# Nanobody mutations against a Clostridium PHP domain protein

The target is a PHP domain protein from Clostridium.

Target sequence: MMNIDFHVHGLLSKKSKFDEELFLQAIENAKENGLNAFVLCEHFNAKDIYSIQSYLRENYEYEYDRYIVNDFSVFIGMEIDIKNEGHVILCGNRDNIEEIRKNLEDYITKPNFIDFEELLDMGEKCECLMIGSHPYRETHKLYLQPKELLKRLHALDLNATDIHSRGLEIVENEVKNLSQELNISYVTGSDSHYPIQLGSVRTIFNKNISTVKELINLIRENKYKVEVSKAIDLKVFSAKITKQYIKEKIIELDNKKIDI

Starting nanobody, numbered sequentially along the chain: QVQLQESGGGLVQAGDSLRLSCAASGRTDNIYTMGWFRQAPGKEREFVAASRFNGFAADSVKGRFTISRNNAKNTVYLQMNSLKPEDTAVYYCVALVYDVDDDDDDDDDEVYWGQGTQVTVSS

Co-folded model of the target and the binder:
């Protein structure tokens, strides 16, 4: 049985440096909260995206399409900004994800993001799982993209951050209704940037999955369940407060180094 | 852009009740979660309770503290019953706010804190 979170960031923010201890804490918190897998999908334009990729390659076995990190499955992806507007998660083989990132180098700075159709073409060529992130988020309104393009996604993201901020009934209805209109599925993502948020939502498959191709097939067949934690508000709130505190602390320490 | 004003702190005896209030002012239309943290002398600031649509609280105060919220007044309340000396702390109001201008450099929501109100519980 696999309990997976499809939307996880190991970096605190786009500008943050990779922290090995924080990443391993995320793995342990995920395990303690009943997960045995997640998709690591850093913002594609995060400053240290390559540091996480290199760390994983240097330190952990890669079997089929995921890293094994202390008996925990880490699938590799990216969360990608698209023009006018929204986020898309691509999840795939590590070599394909790294190649896609290189091909996105001209599109990393707002407002020069890639067109949605071009990104879909890249994802399809590399046989990626393609997920529409938090489609109704006010700052990233993916739902406004052309319906014929949205239908090419494999799933939408029922997002824990949106559930906390906008309410479970509203967000679940929006995502369910859009997925039905598009004849695609939906999965769950915490949108975690700090370990406490892991376990807020999960997608449950009846078997362990090791390839992206099998993930795509099972998602298309709707052979899974989704679950929202009763502790979702505590997990999301605590993670956001702690993340802000840690980011401010890092800025203070960097400023002290400059003064010397 | 958001200012938080706590009130209702004070000196009470063990077993007493106290009600804290926190009123938000300024650009309050983007506040989605309000809550309370506390900091005892020599300790780190710790979570107490918060409210979005429902209230949620730390295990250490569950059953004794109740959070409530009046959205029309942008005010959150912490009802503290059966107070113990170990509840002595400065209580800080906190608010989570959508960052409407977040797409430029940083997509994070904003966090605002009050100045705090002292609660002292004597034996």
């Amino acid at each position: 049985m696999m309990n997976i979170d499809f939307h996880v960031h190991g970096l605190l923010s786009k500008k943050s440096k990779f922290d090995e201890e924080l990443f391993l804490q995320a793995i342990e918190n995920a395990k303690e909260n009943g997960l045995n897998a997640f998709v690591l999908c850093e913002h594609f334009n995060a400053k240290d995206i390559y540091s996480i990729q290199s760390y994983l390659r240097e330190n952990y076995e890669y079997e089929y399409d995921r890293y094994i990190v202390n008996d925990f499955s880490v699938f590799i992806g990216m969360e990608i900004d698209i023009k006018n507007e929204g986020h898309v998660i691509l999840c795939g083989n590590r070599d394909n994800i790294e190649e896609i990132r290189k091909n996105l180098e001209d599109y990393i700075t707002k407002p020069n993001f890639i067109d949605f159709e071009e990104l879909l073409d890249m994802g399809e060529k590399c046989e990626c799982l393609m997920i529409g992130s938090h489609p109704y988020r006010e700052t990233h309104k993916l739902y406004l993209q052309p319906k014929e393009l949205l239908k090419r996604l494999h799933a939408l993201d029922l997002n824990a951050t949106d559930i906390h901020s906008r309410g479970l009934e509203i967000v679940e209805n929006e995502v369910k209704n859009l997925s039905q209109e598009l004849n695609i599925s939906y999965v769950t993502g915490s949108d975690s940037h700090y370990p406490i948020q892991l376990g807020s939502v999960r997608t449950i498959f009846n078997k362990n999955i090791s390839t992206v191709k099998e993930l795509i097939n099972l998602i298309r067949e709707n052979k899974y369940k989704v679950e929202v934690s009763k502790a979702i508000d505590l997990k999301v709130f605590s993670a956001k407060i702690t993340k802000q505190y840690i980011k401010e602390k890092i800025i203070e320490l960097d400023n002290k180094k400059i003064d010397i | 852009q958001v200012q938080l004003q706590e009130s209702g702190g004070g000196l009470v005896q063990a077993g007493d009740s106290l009600r804290l209030s926190c009123a938000a002012s300024g650009r309050t239309d983007n506040i989605y979660t309000m809550g309370w943290f506390r900091q005892a002398p020599g300790k780190e600031r710790e979570f107490v309770a918060a409210s979005r649509f429902n209230g949620f609280a730390a295990d250490s105060v569950k059953g004794r503290f109740t959070i409530s919220r009046n959205n029309a007044k942008n005010t959150v309340y912490l009802q503290m019953n059966s107070l113990k000396p170990e509840d002595t702390a400065v209580y800080y109001c906190v608010a989570l706010v959508y960052d409407v201008d977040d797409d430029d450099d940083d997509d994070d929501d904003e966090v605002y804190w009050g100045q705090g109100t002292q609660v002292t519980v004597s034996s």

All structures here are predicted, and every binding outcome is computed from them rather than measured.

## Step 1: Ala57 to Ser, Val100 to Leu, Asp108 to Asn, Asp109 to Val

In the binder's CDR3, Asp108 forms salt bridges with target Lys243 and Lys247, and Asp109 with Lys240. Val100 (CDR3) and Ala57 (CDR2) have no lasting target contact. With these mutations, predicted binding improves, and the variant becomes the working design.

Leu100 reaches target Thr139, Asn108 hydrogen-bonds to Lys247, Val109 rests against Lys240, and Ser57 stays free. Binder Asp105 now pairs with Lys243. The acidic loop may have charge to spare, though no mutation can be credited alone.

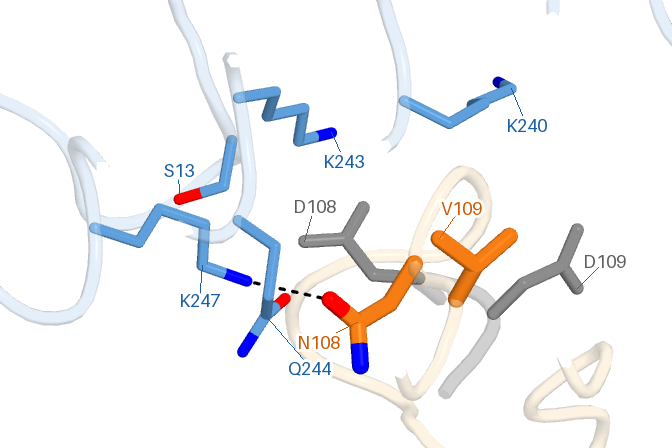
Asp108 to Asn and Asp109 to Val near Lys240, Lys243 and Lys247, with old side chains gray, new ones orange and target residues blue. Dashes in these pictures mark polar contacts in a single prediction; some don't hold up in repeat predictions, and the text doesn't count them.

## Step 2: Leu96 to Arg, Leu100 to Met, Asp104 to Ile, Asp106 to Thr

In CDR3, Leu96 lies against target Phe237 and Ile241, and Leu100 against Thr139. Asp104 pairs with Lys15, while Asp106 hydrogen-bonds to His43 near the like-charged Glu79. Following these mutations, the complex is predicted to be far less stable, and they are dropped.

No reliable pose emerges. Placing a charge on a hydrophobic patch while removing a salt bridge is a plausible cause.

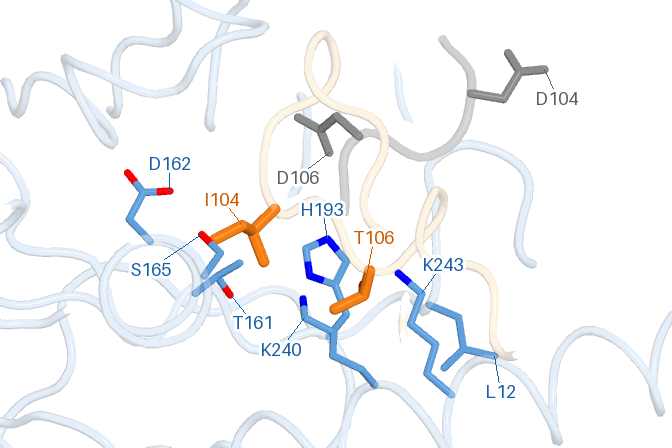
Asp104 to Ile and Asp106 to Thr, overlaid on the working design's pose, with target His193, Lys240 and Lys243.

## Step 3: Tyr32 to Ser, Leu96 to Tyr, Asp104 to Glu, Asp107 to Thr

Tyr32 in CDR1 touches target Ser165, and Leu96 and Asp104 sit as before. Asp107 in CDR3 bonds with target His193, Lys240 and Lys243. When these mutations are modeled, the complex is strongly destabilized, so none is kept.

The binder cannot be placed with confidence. Thr107 cannot form salt bridges, and Tyr96 may crowd the hydrophobic patch.

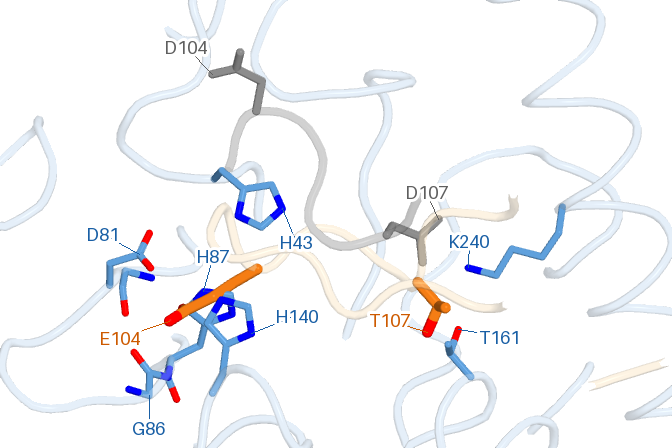
Asp104 to Glu and Asp107 to Thr, overlaid on the working design's pose, with target His43, His87 and Lys240.

## Step 4: Arg52 to Asn

Arg52 in CDR2 touches target His164 and hydrogen-bonds to the backbone of His164 and Ser165. The variant's predicted engagement with the target intensifies, and Asn52 joins the working design.

Asn52 keeps the His164 backbone bond and adds hydrogen bonds to the His164 side chain and Asp233. Binder Phe56 also regains contact with His164. A short amide, able to donate and accept hydrogen bonds, appears to fit here better than a long cation.

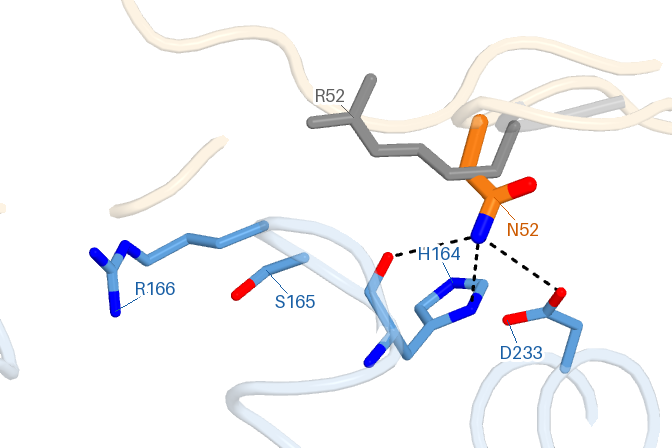
Arg52 to Asn beside target His164, Ser165 and Asp233.

## Step 5: Thr33 to Ser, Phe53 to Glu, Val94 to Tyr, Asp105 to Ser

Thr33 (CDR1) hydrogen-bonds to target His164 and touches Phe237, while Phe53 (CDR2) covers Ser165 to Gly167. In CDR3, Val94 meets Phe237 and Ile241, and Asp105 pairs with Lys243 and Lys247. Relative to the working design, the variant is predicted to be a much poorer binder and is discarded.

Its position is unresolved. A bulky Tyr94 and a trimmed Ser33 may both disturb the fit around Phe237.

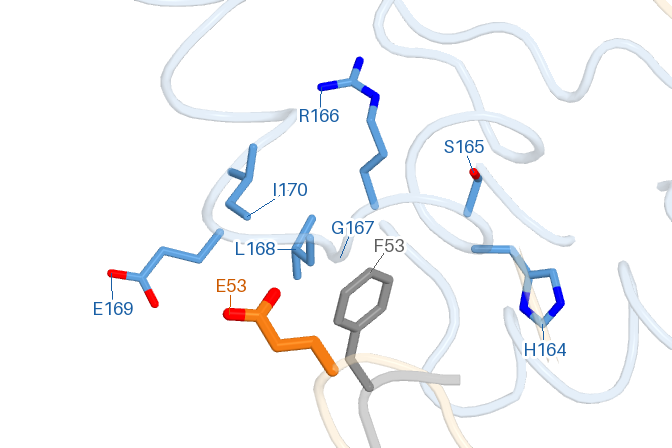
Phe53 to Glu near target Ser165, Arg166 and Gly167.

## Step 6: Phe56 to Trp, Val94 to Ile, Leu96 to Tyr, Asp105 to Glu

Phe56 in CDR2 contacts target His164, Asp233, Leu234 and Phe237. Val94 and Leu96 share Phe237 and Ile241, and Asp105 holds its lysine partners. The computed outcome for engagement is a large loss, and the working design stands.

No dependable pose is found. Every replacement is larger, so crowding near Phe237 is possible, although the cause is not isolated.

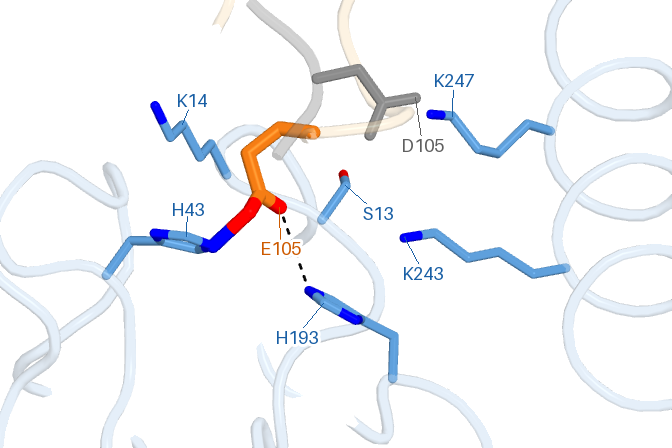
Asp105 to Glu near target Ser13, Lys243 and Lys247.

## Step 7: Tyr32 to Phe, Asn52 to Ser, Phe56 to Leu, Val94 to Leu

Binder Tyr32, Asn52 and Phe56 all contact target His164, and Val94 lies against Phe237 and Ile241. Predicted binding suffers greatly, and the mutations are set aside.

Phe32 extends to target Thr161 and Lys240, and Leu94 keeps the same partners. However, Ser52 retains only Asp233, Leu56 loses His164 and Phe237, and Thr33 loses its His164 hydrogen bond. The looser hold on His164 probably outweighs the added contacts.

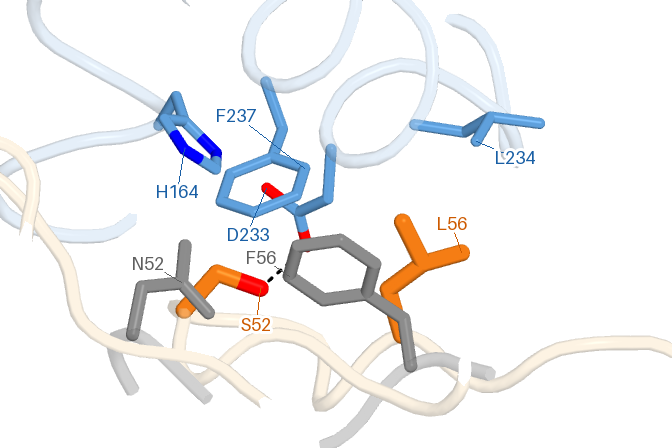
Phe56 to Leu and Asn52 to Ser with target His164, Asp233, Leu234 and Phe237.

## Step 8: Ala50 to Leu, Tyr98 to Glu

Ala50 in CDR2 touches target Phe237. Tyr98 in CDR3 lies against Arg137 and hydrogen-bonds to Thr139. Following these mutations, the modeled complex is much less stable, and neither is retained.

Leu50 adds contact with target Leu234, but Glu98 finds no steady partner and Asn52 loses its side-chain bond to His164. The larger Leu50 may push CDR2 out of position, or the missing aromatic ring may matter.

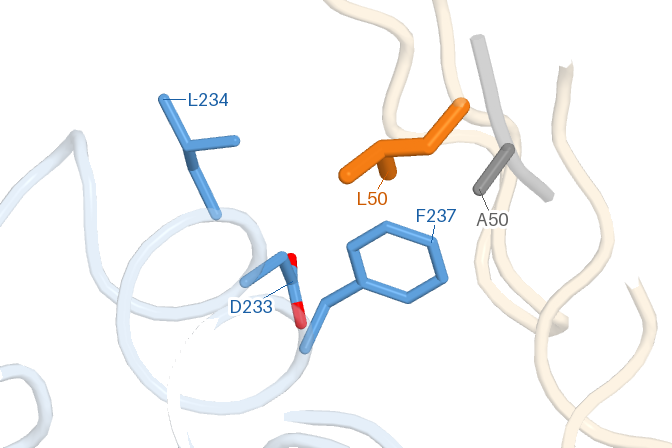
Ala50 to Leu beside target Asp233, Leu234 and Phe237.

## Step 9: Asn52 to Leu, Phe56 to Leu, Leu100 to Phe, Asp103 to Lys

Asn52 and Phe56 hold target His164 and Asp233. In CDR3, Leu100 touches Glu138 and Asp103 pairs with Lys110. When the variant is modeled, the complex is severely destabilized, and the working design is unchanged.

The prediction settles on no trustworthy pose. Leu52 has no side-chain hydrogen bonds to offer, and Lys103 would be expected to repel target Lys110.

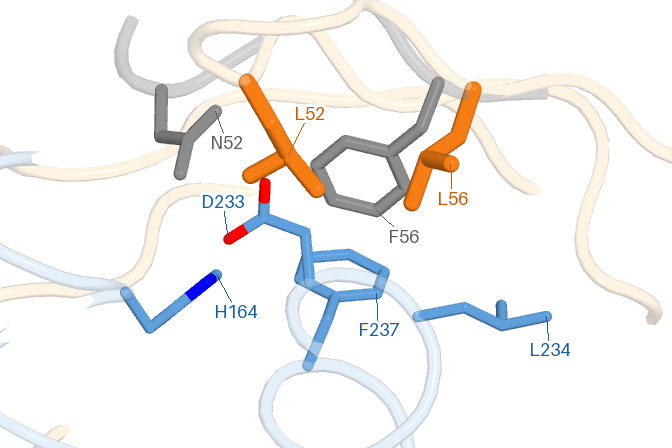
Phe56 to Leu and Asn52 to Leu near target His164, Asp233 and Phe237.

## Step 10: Asn52 to Thr, Phe56 to Lys, Tyr98 to Thr, Val111 to Ser

Asn52, Phe56 and Tyr98 start with the contacts described above, and Val111 in CDR3 touches target Ile241 and Gln244. The variant's predicted engagement fades sharply, so it is not carried forward.

The binder adopts a different pose. Lys56 pairs with target Asp233, Ser111 hydrogen-bonds to Glu248, Thr52 touches only Phe237, and Thr98 is unengaged. The new polar bonds apparently cannot replace the original fit around His164.

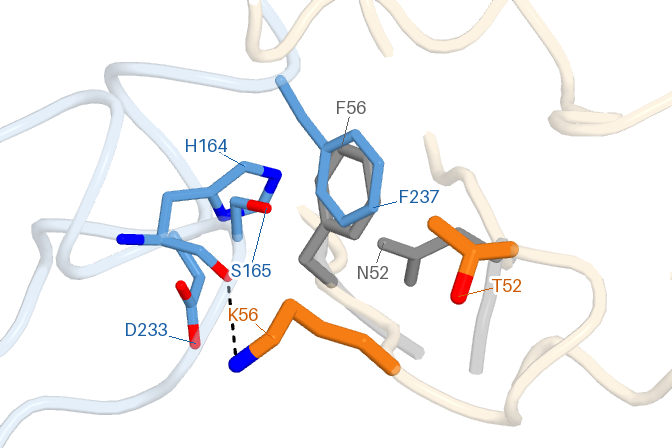
Phe56 to Lys and Asn52 to Thr with target His164, Asp233 and Phe237, the earlier binder overlaid on the variant's pose.

## Step 11: Phe53 to Thr, Gly55 to Thr

In CDR2, Phe53 covers target Ser165, Arg166 and Gly167, while Gly55 has no stable contact. Relative to the working design, the variant is predicted to be a better binder, and both mutations are kept.

Thr53 still touches Arg166 and Gly167, and Thr55 stays free. Between them, binder Asn54 gains a hydrogen bond to target Asp233, suggesting a favorable adjustment of the loop.

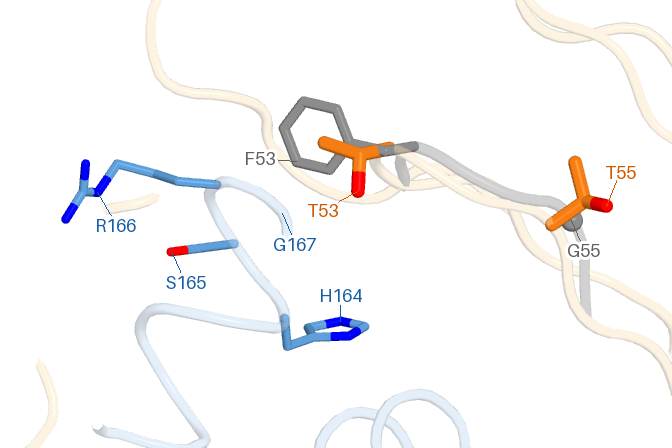
Phe53 to Thr and Gly55 to Thr near target Ser165, Arg166 and Gly167.

## Step 12: Asn30 to Arg, Val97 to Ala

Neither Asn30 in CDR1 nor Val97 in CDR3 consistently touches the target. The computed outcome for engagement is an improvement, and the pair enters the working design.

The new side chains also lack partners. Binder Tyr98 shifts from target Arg137 and Thr139 to Ser165, and Asp106 gains a hydrogen bond to His43. The effect may be indirect, as the contacts do not clearly explain it.

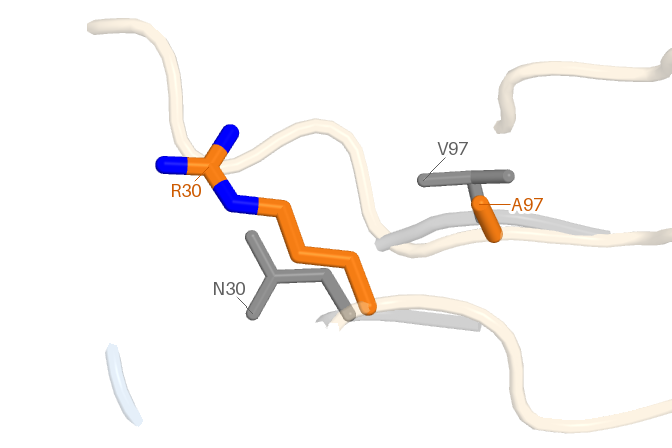
Asn30 to Arg and Val97 to Ala, with no target residue close enough to be drawn.

## Step 13: Phe56 to Trp, Asp105 to Asn

Phe56 spans target His164, Asp233, Leu234 and Phe237. Asp105 touches Ser13 and pairs with Lys243 and Lys247. Predicted binding is essentially unaffected, and the working design stays as it is.

Trp56 keeps the same partners, while Asn105 disengages. Unless the effects cancel, either aromatic ring serves and the Asp105 salt bridges are dispensable. Trp56 alone therefore seems unlikely to explain step 6.

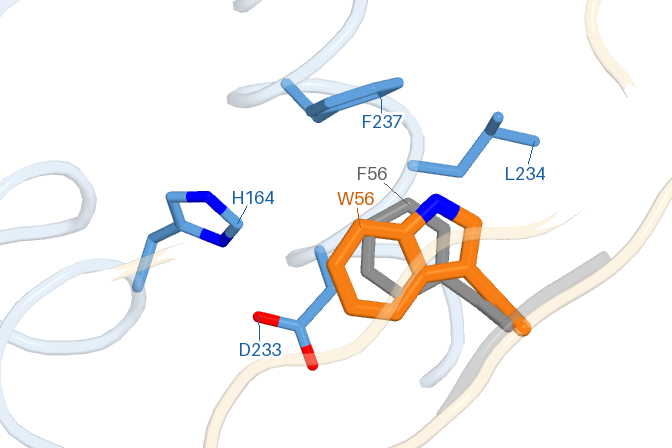
Phe56 to Trp against target His164, Asp233, Leu234 and Phe237.

## Step 14: Phe56 to Asn, Asp104 to Trp

Phe56 occupies the same site, and Asp104 forms a salt bridge with target Lys15. Following these mutations, the complex is predicted to be far less stable, and both are rejected.

Asn56 only grazes target Lys230 and Asp233, while Trp104 leaves Lys15 for Lys247. Losing the aromatic contact, the salt bridge or both could account for the decline.

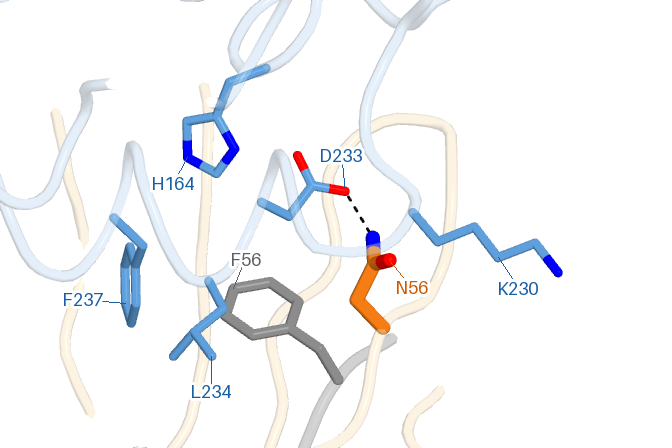
Phe56 to Asn near target Lys230, Asp233 and Phe237.

## Final design

The best design combines the mutations of steps 1, 4, 11 and 12. It is predicted to bind far better than the starting nanobody, with a confidently modeled interface.

Final sequence: QVQLQESGGGLVQAGDSLRLSCAASGRTDRIYTMGWFRQAPGKEREFVAASNTNTFSADSVKGRFTISRNNAKNTVYLQMNSLKPEDTAVYYCVALAYDLDDDDDDDNVEVYWGQGTQVTVSS

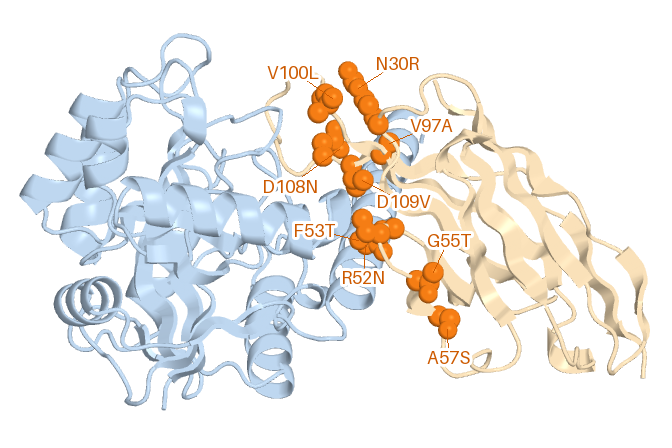
The final complex, with the target pale blue, the binder pale orange and side chains that differ from the start as orange spheres.

## What the predictions favor

The predictions favor a close hydrophobic fit over target Leu234, Phe237 and Ile241. The binder supplies it through framework Phe37, Phe47 and Trp113, a small Ala50, aliphatic Val94 and Leu96, and an aromatic ring at position 56. Alongside, binder Thr33 and Asn52 hydrogen-bond to target His164, and Asn52 and Asn54 to Asp233. Asn52 is the only mutation whose predicted benefit is shown in isolation, and position 53 does not need a ring.

In CDR3, the favored design keeps acidic residues facing target lysines, notably Asp104 at Lys15 and Asp107 at Lys240 and Lys243. Positions 108 and 109 can be neutral, as apparently can 105.

The changes to avoid are larger side chains at binder positions 50, 94 and 96, a nonaromatic residue at 56, and replacement of Asn52, Tyr98 or Asp104. Each appears only in combination with other mutations, so these cautions are inferences from the predicted losses.